User: The target is the SH2 domain of mouse signal-transducing adaptor protein 2.

Target sequence: WCFLQVSRLEAQLLLERYPECGNLLLRPGGDGKDSVSVTTRQILNGSPVVKHYKVKRAGSKYVIDVEDPFSCPSLEAVVNYFVTHTKRALVPFLLDE

Starting nanobody, numbered sequentially: QVQLVESGGGLAQAGGSLRLSCAASGRTRSILQNAWFRQPPGKEREFVAAGGVLIDTTYYADSVKGRFTISRDNAKNTVYLQMNSLKPEDTAVYYCAASRSSLSIPEESFKYWGQGTQVTVSS

Modelled complex:
């Protein structure tokens, strides 16, 4: 599934190299505290835009660190949040399997 | 599934060269790091070299630094180990390894392994 053991830069490179595989992935956060990051890539106004979102661990829940924080019970729910709130403009990134 | 097959091993003279190849097949786009390990006779398997797939970074054991070079040919899905200035202590079974993680360095993080190829360096 779309949680890859890659750095922030590598996540961007994967989404650029394999645009046919999806444009939304999860990766380890860079703070060393079991945090998770979301990396996305979209073409907006003819230009590629890469964004990174922090997902904080709060007990058994995951909190998406955006202007209106959203609490999720699982990483699968985090993915679903980004898919639904972009009206499926974001698609989970899946390498060949 | 990813399959790894080593080739290019054999007998060499001290001071000579060999080039090992590791051909990857199957679902190779998920490979993010390649490595070479070796097991000398009667010793534990040890790290030789590693290279990243997305970012071109390489790491070498001190015992081979300056003599061995890891490289890759993406069109052929093949990783190489160029071994120069060979020494009798380079005698070992050489293993190709691959990982789906670019963030892990320990031997345990490499999930895919070849069968190994024998390199023997005579004095």
């Amino acid at each position: 599934w779309c949680f890859l053991q890659v750095s922030r830069l590598e996540a961007q490179l994967l989404l650029e190299r394999y645009p046919e595989c999806g444009n939304l992935l999860l990766r380890p956060g860079g703070d060393g505290k079991d945090s998770v990051s979301v990396t996305t890539r979209q073409i907006l106004n003819g230009s590629p835009v890469v964004k990174h979102y922090k997902v904080k661990r709060a007990g058994s829940k995951y909190v998406i660190d955006v202007e209106d924080p959203f609490s999720c019970p699982s990483l699968e729910a985090v993915v679903n949040y980004f898919v639904t709130h972009t009206k499926r403009a974001l698609v989970p990134f899946l390498l060949d399997e | 599934q990813v399959q790894l097959v080593e080739s290019g091993g054999g007998l060499a003279q001290a001071g000579g060269s060999l080039r090992l190849s590791c051909a990857a097949s199957g679902r190779t786009r998920s490979i993010l790091q390649n490595a070479w390990f070796r097991q000398p006779p009667g010793k534990e398997r040890e790290f030789v070299a590693a290279g990243g797939v997305l970012i071109d970074t390489t790491y070498y054991a001190d015992s081979v630094k300056g003599r061995f070079t890891i490289s890759r040919d993406n069109a052929k899905n093949t990783v190489y180990l160029q071994m120069n200035s060979l020494k009798p202590e380079d005698t070992a079974v050489y293993y190709c390894a691959a990982s789906r993680s670019s963030l892990s360095i320990p031997e345990e993080s490499f999930k895919y392994w070849g069968q190994g190829t024998q390199v023997t360096v005579s004095s």

Advisor: All structures and outcomes here are computed predictions, untested by experiment.

User: What does S101->N + L103->I do in the nanobody's CDR3?

Advisor: Predicted affinity is about the same, so the starting design stays. N101 lies against target Q5 as serine does, while I103 keeps leucine's contacts with target Q5, V6 and P28 but loses S7.

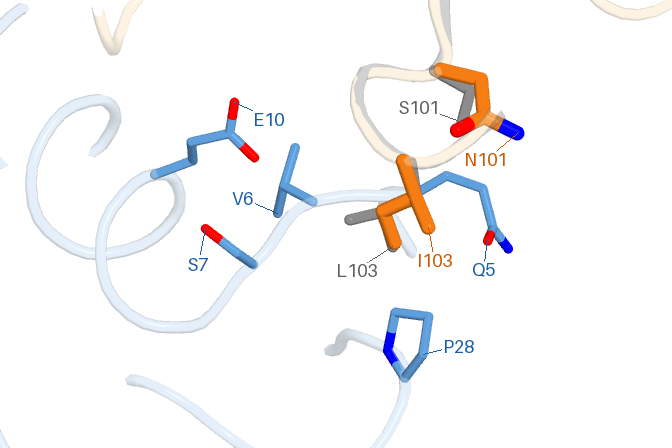
S101->N + L103->I near target Q5, V6, S7 and P28, with old side chains gray, new ones orange and target residues blue. Throughout, dashed lines are the polar contacts of just the one model drawn; a bond that most other predictions lack is treated as absent in the text.

User: And S101->A + L103->G?

Advisor: The modelled interaction is essentially unchanged, and neither mutation is kept. A101 still meets target Q5, but G103 has no stable contact, suggesting that leucine's packing is dispensable here.

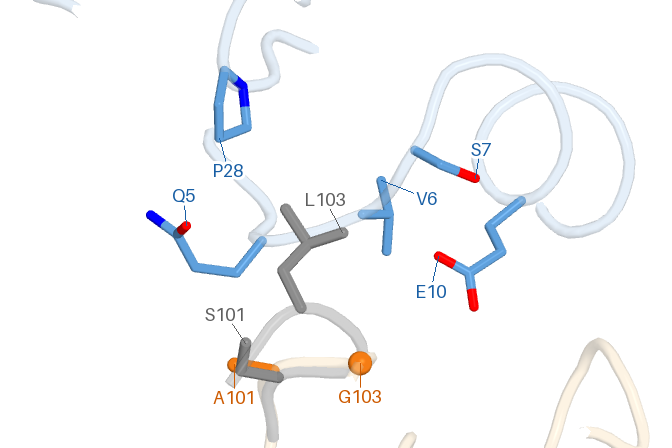
S101->A + L103->G near target Q5, V6, S7 and P28.

User: How about L32->K in CDR1 + S102->E?

Advisor: Predicted affinity is much lower, with no reliable pose. Binder L32 grazes target Q5 and V6, while S102 hydrogen-bonds to target E10 and, backbone to backbone, to Q5. Glutamate might repel E10, though the lysine could also be responsible.

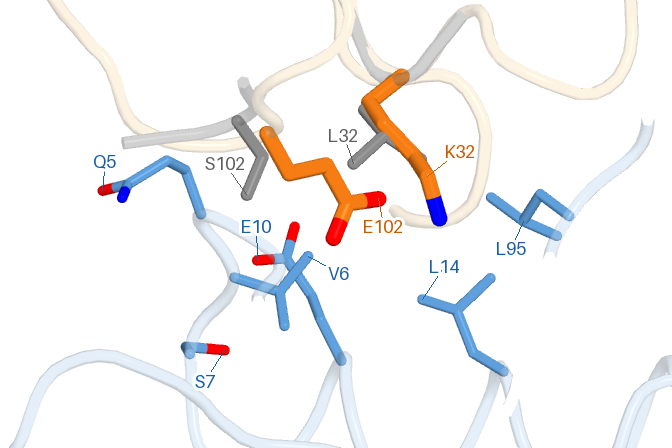
L32->K + S102->E overlaid on the earlier pose, near target Q5, V6 and E10.

User: What about S30->R in CDR1 + I55->E in CDR2?

Advisor: This candidate underperforms badly in silico and has no dependable placement. Binder S30 only brushes target L95 and E97, whereas I55 packs against target L9 and E10. A negative charge beside E10 is one plausible cause.

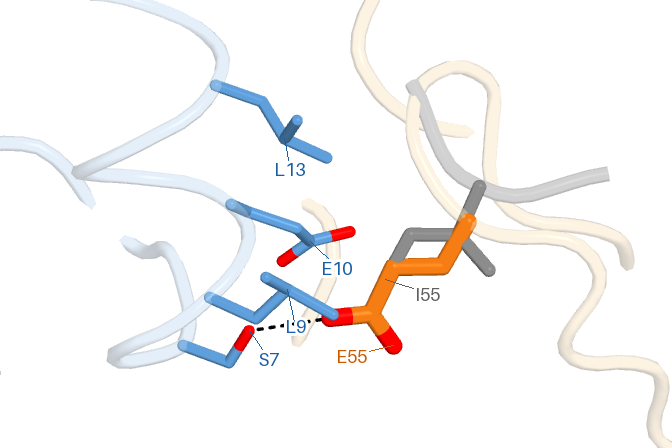
I55->E near target L9, E10 and L13.

User: What happens with R29->Y + I55->Y?

Advisor: The pair is predicted to impair binding severely, leaving the pose uncertain. Binder R29 rests on target Y18 and forms a salt bridge with E20, which tyrosine cannot do. A ring at binder position 55 may also crowd target L9 and E10.

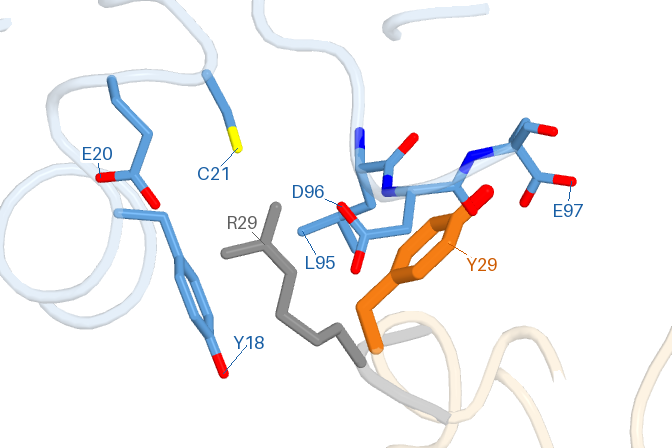
R29->Y overlaid on the earlier pose, near target Y18 and E20.

User: And S30->W + S101->P?

Advisor: The modelled interaction gets far weaker, and no clear pose emerges. Tryptophan adds bulk where serine skims target L95, and proline may distort the backbone beside binder S102's hydrogen bonds. Either could be responsible.

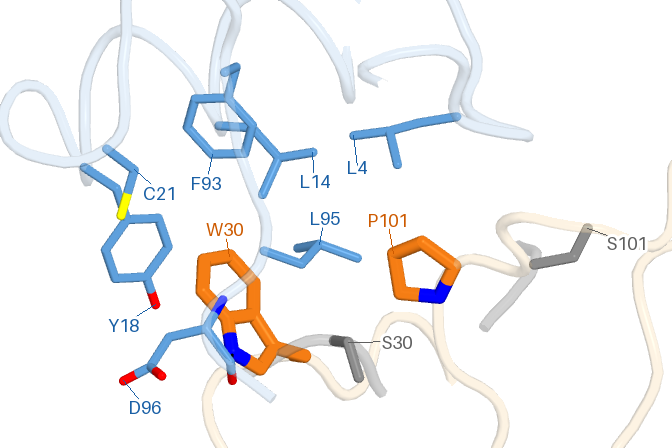
S30->W + S101->P with target L4, L14, Y18 and L95.

User: What does L54->F do alone?

Advisor: Predicted affinity is lower, and the placement becomes unreliable. Binder L54, in CDR2, packs against E10 and L14 on a target helix. Phenylalanine is also hydrophobic, so the problem is probably size or shape.

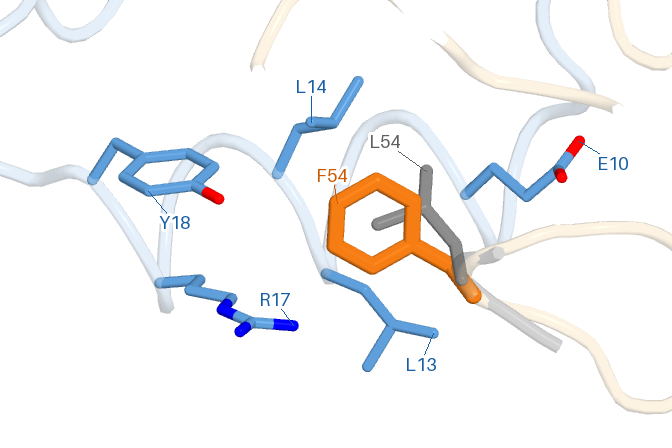
L54->F near target E10, L13 and L14.

User: How does L54->Y + S102->D fare?

Advisor: It underperforms heavily in silico, without a trustworthy pose. Tyrosine again puts a ring in leucine's place against target L14, and aspartate brings a negative charge where serine hydrogen-bonds to target E10. Both may contribute.

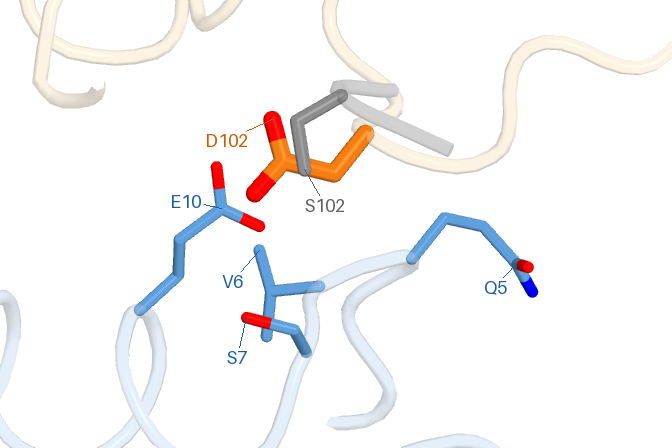
S102->D overlaid on the earlier pose, near target Q5 and E10.

User: What about S101->T + L103->V?

Advisor: The modelled interaction gets weaker, and the pose is unresolved. The original residues touch target Q5, V6, S7 and P28, but lost packing explains little, since glycine at 103 is tolerated. Two beta-branched residues might strain the loop.

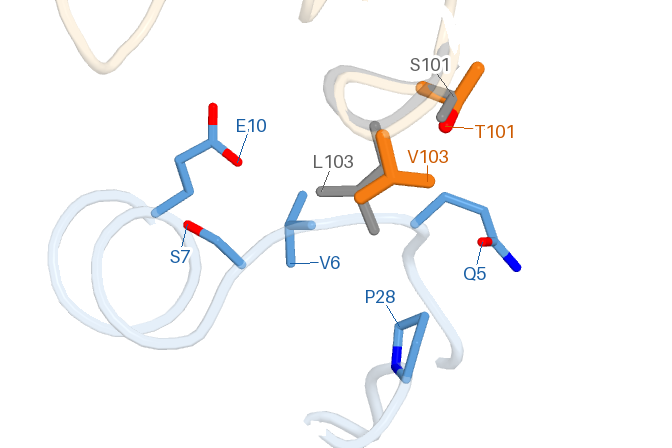
S101->T + L103->V near target Q5, V6, S7 and P28.

User: And I55->T + S101->N?

Advisor: This is predicted to improve binding and becomes the best design so far. The smaller, more polar T55 only grazes target L9, E10 and L13, N101 retains target Q5, and binder R27 stops packing against target E97. These contacts don't explain the gain. N101 also appears in an earlier neutral pair, which hints at threonine without isolating it.

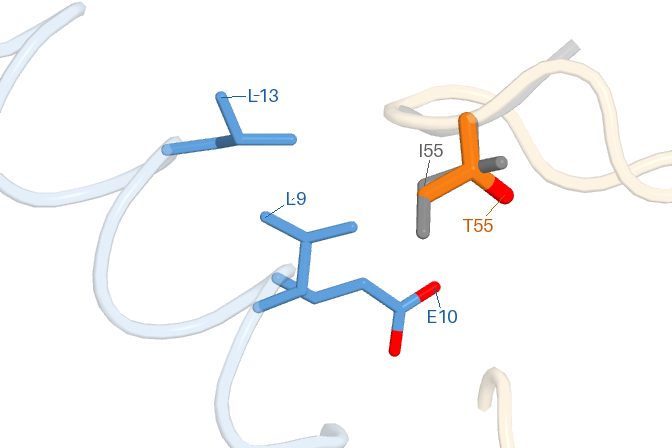
I55->T near target L9, E10 and L13.

User: What does S30->I + N34->M add to that design?

Advisor: Predicted affinity hardly moves, so both are dropped. I30 brushes target L95 as serine does, and binder position 34 has no lasting contact either way. Binder R29 gains packing against L95, without evident benefit.

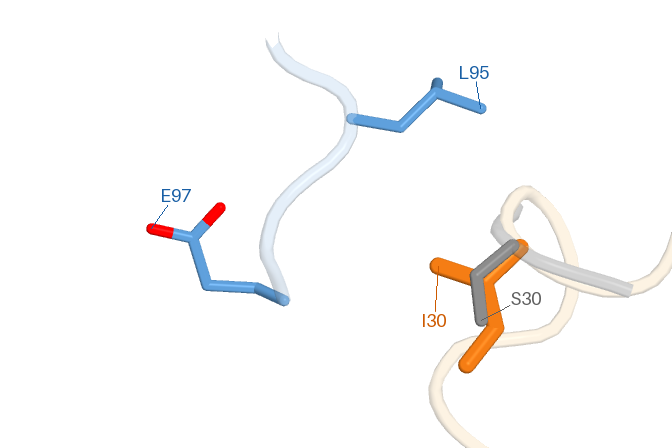
S30->I near target L95 and E97.

User: How about R27->H + L54->K?

Advisor: Predicted affinity is far lower, with no credible pose. In the best design so far, binder R27 forms a salt bridge with target D96, which a shorter, mostly neutral histidine would probably lose. Lysine meanwhile puts a charge where leucine meets hydrophobic target L14.

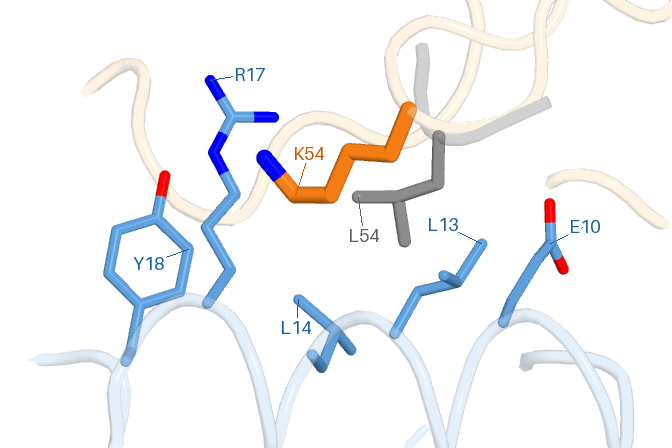
L54->K overlaid on the earlier pose, near target E10 and L14.

User: And L54->N + S102->N?

Advisor: The modelled interaction gets much weaker, and its geometry is uncertain. Asparagine at 54 offers less hydrophobic surface to target L14, and at 102 it may fit serine's hydrogen bonds to target Q5 and E10 poorly. Neither is charged, so repulsion cannot explain every loss involving these positions.

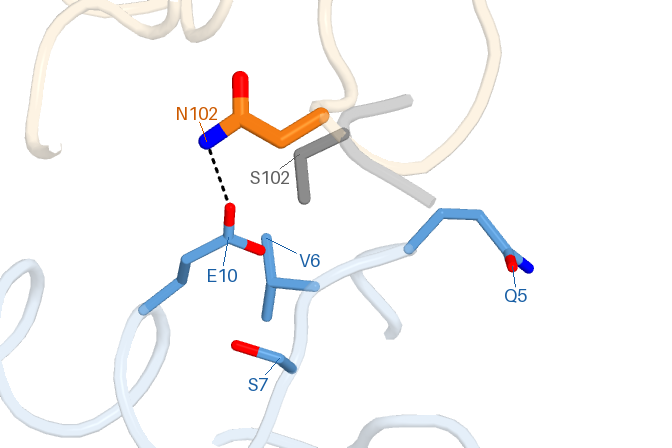
S102->N near target Q5 and E10.

User: What does G52->K do in CDR2?

Advisor: It outperforms the best design so far in silico and replaces it. Glycine has no steady contact, whereas K52 just reaches target E10, and binder T55 now packs against target L9. A positive charge near the glutamate plausibly helps, although no salt bridge is predicted.

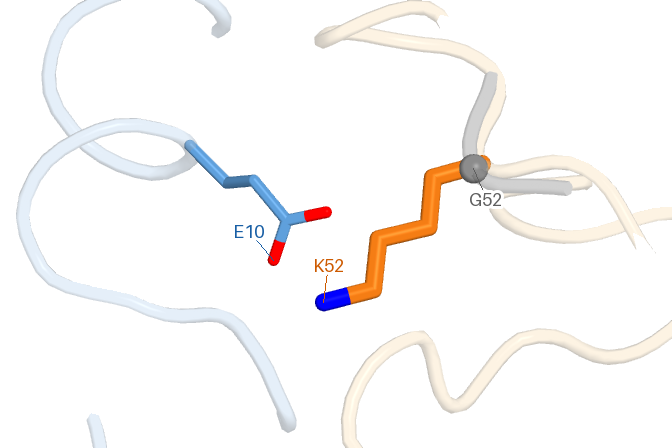
G52->K near target E10.

User: What happens with R29->Y + S30->N?

Advisor: The pair is predicted to impair binding and is set aside. Y29 packs against target L95, D96 and E97 and hydrogen-bonds to the backbone of the latter two, while N30 skims L95 and D96. Arginine's Y18 contact and E20 salt bridge are gone, and may be worth more, though N30 could share the blame.

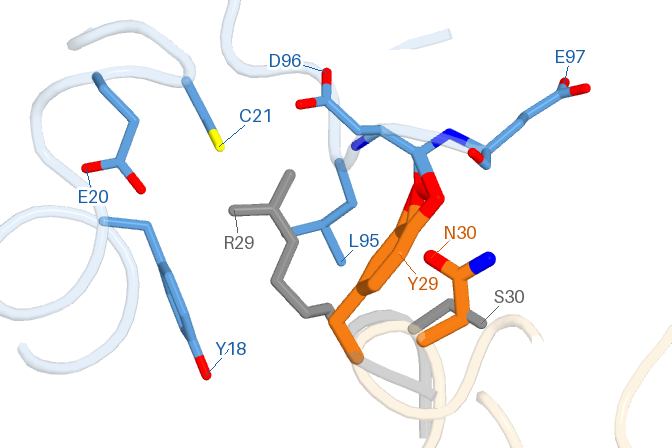
R29->Y + S30->N near target Y18, E20, L95, D96 and E97.

User: And L32->Y + I105->L?

Advisor: Predicted affinity is higher, and both mutations are kept. Binder L32 only grazes target Q5, V6 and L14, while the larger Y32 packs against V6 and L14. Position 105, in CDR3, makes no steady contact before or after. Filling that hydrophobic patch is the likelier explanation, but an indirect effect of L105 remains possible.

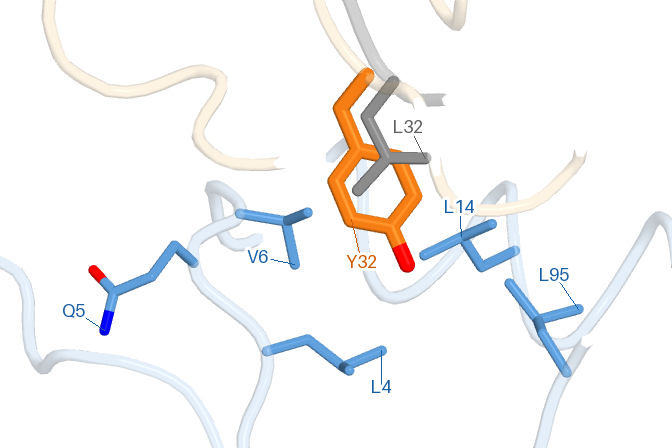
L32->Y near target Q5, V6 and L14.

User: Which design is best overall?

Advisor: The one carrying L32->Y + G52->K + I55->T + S101->N + I105->L. It far outperforms the starting nanobody in silico, with moderate confidence in the predicted interface.

Final sequence: QVQLVESGGGLAQAGGSLRLSCAASGRTRSIYQNAWFRQPPGKEREFVAAGKVLTDTTYYADSVKGRFTISRDNAKNTVYLQMNSLKPEDTAVYYCAASRNSLSLPEESFKYWGQGTQVTVSS

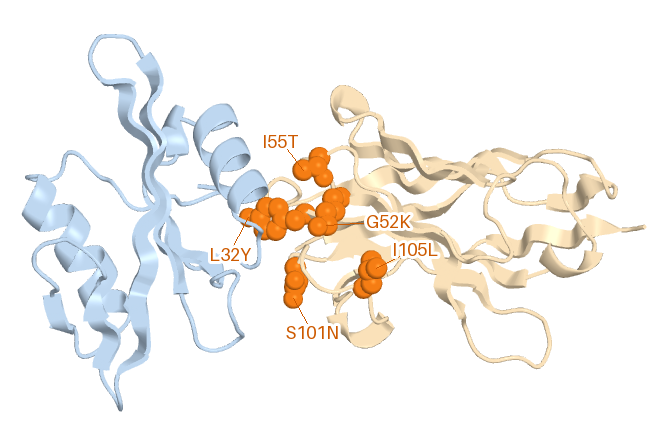
The final complex, with the target pale blue, the binder pale orange and side chains that differ from the start as orange spheres.

User: What does this target want from a binder?

Advisor: The predictions favor hydrophobic packing around target V6 and L14, with hydrogen bond donors or positive charges near its acidic residues. On the binder, that means leucine at 54 against target E10 and L14, tyrosine at 32 against V6 and L14, and a small serine at 102 hydrogen-bonding to Q5 and E10. Arginine at 29 bridges to target E20 and D96 in the final design and packs against Y18 and L95. Lysine at 52 suits the area near E10, and threonine at 55 fits against L9. Binder positions 101 and 103 cover target Q5 and its neighbours, and tolerate some substitutions.

The predictions disfavor acidic side chains near target E10, replacing binder R29, L54 or S102, and proline at 101. Of these, only L54->F is tried alone, so the other warnings rest on paired mutations.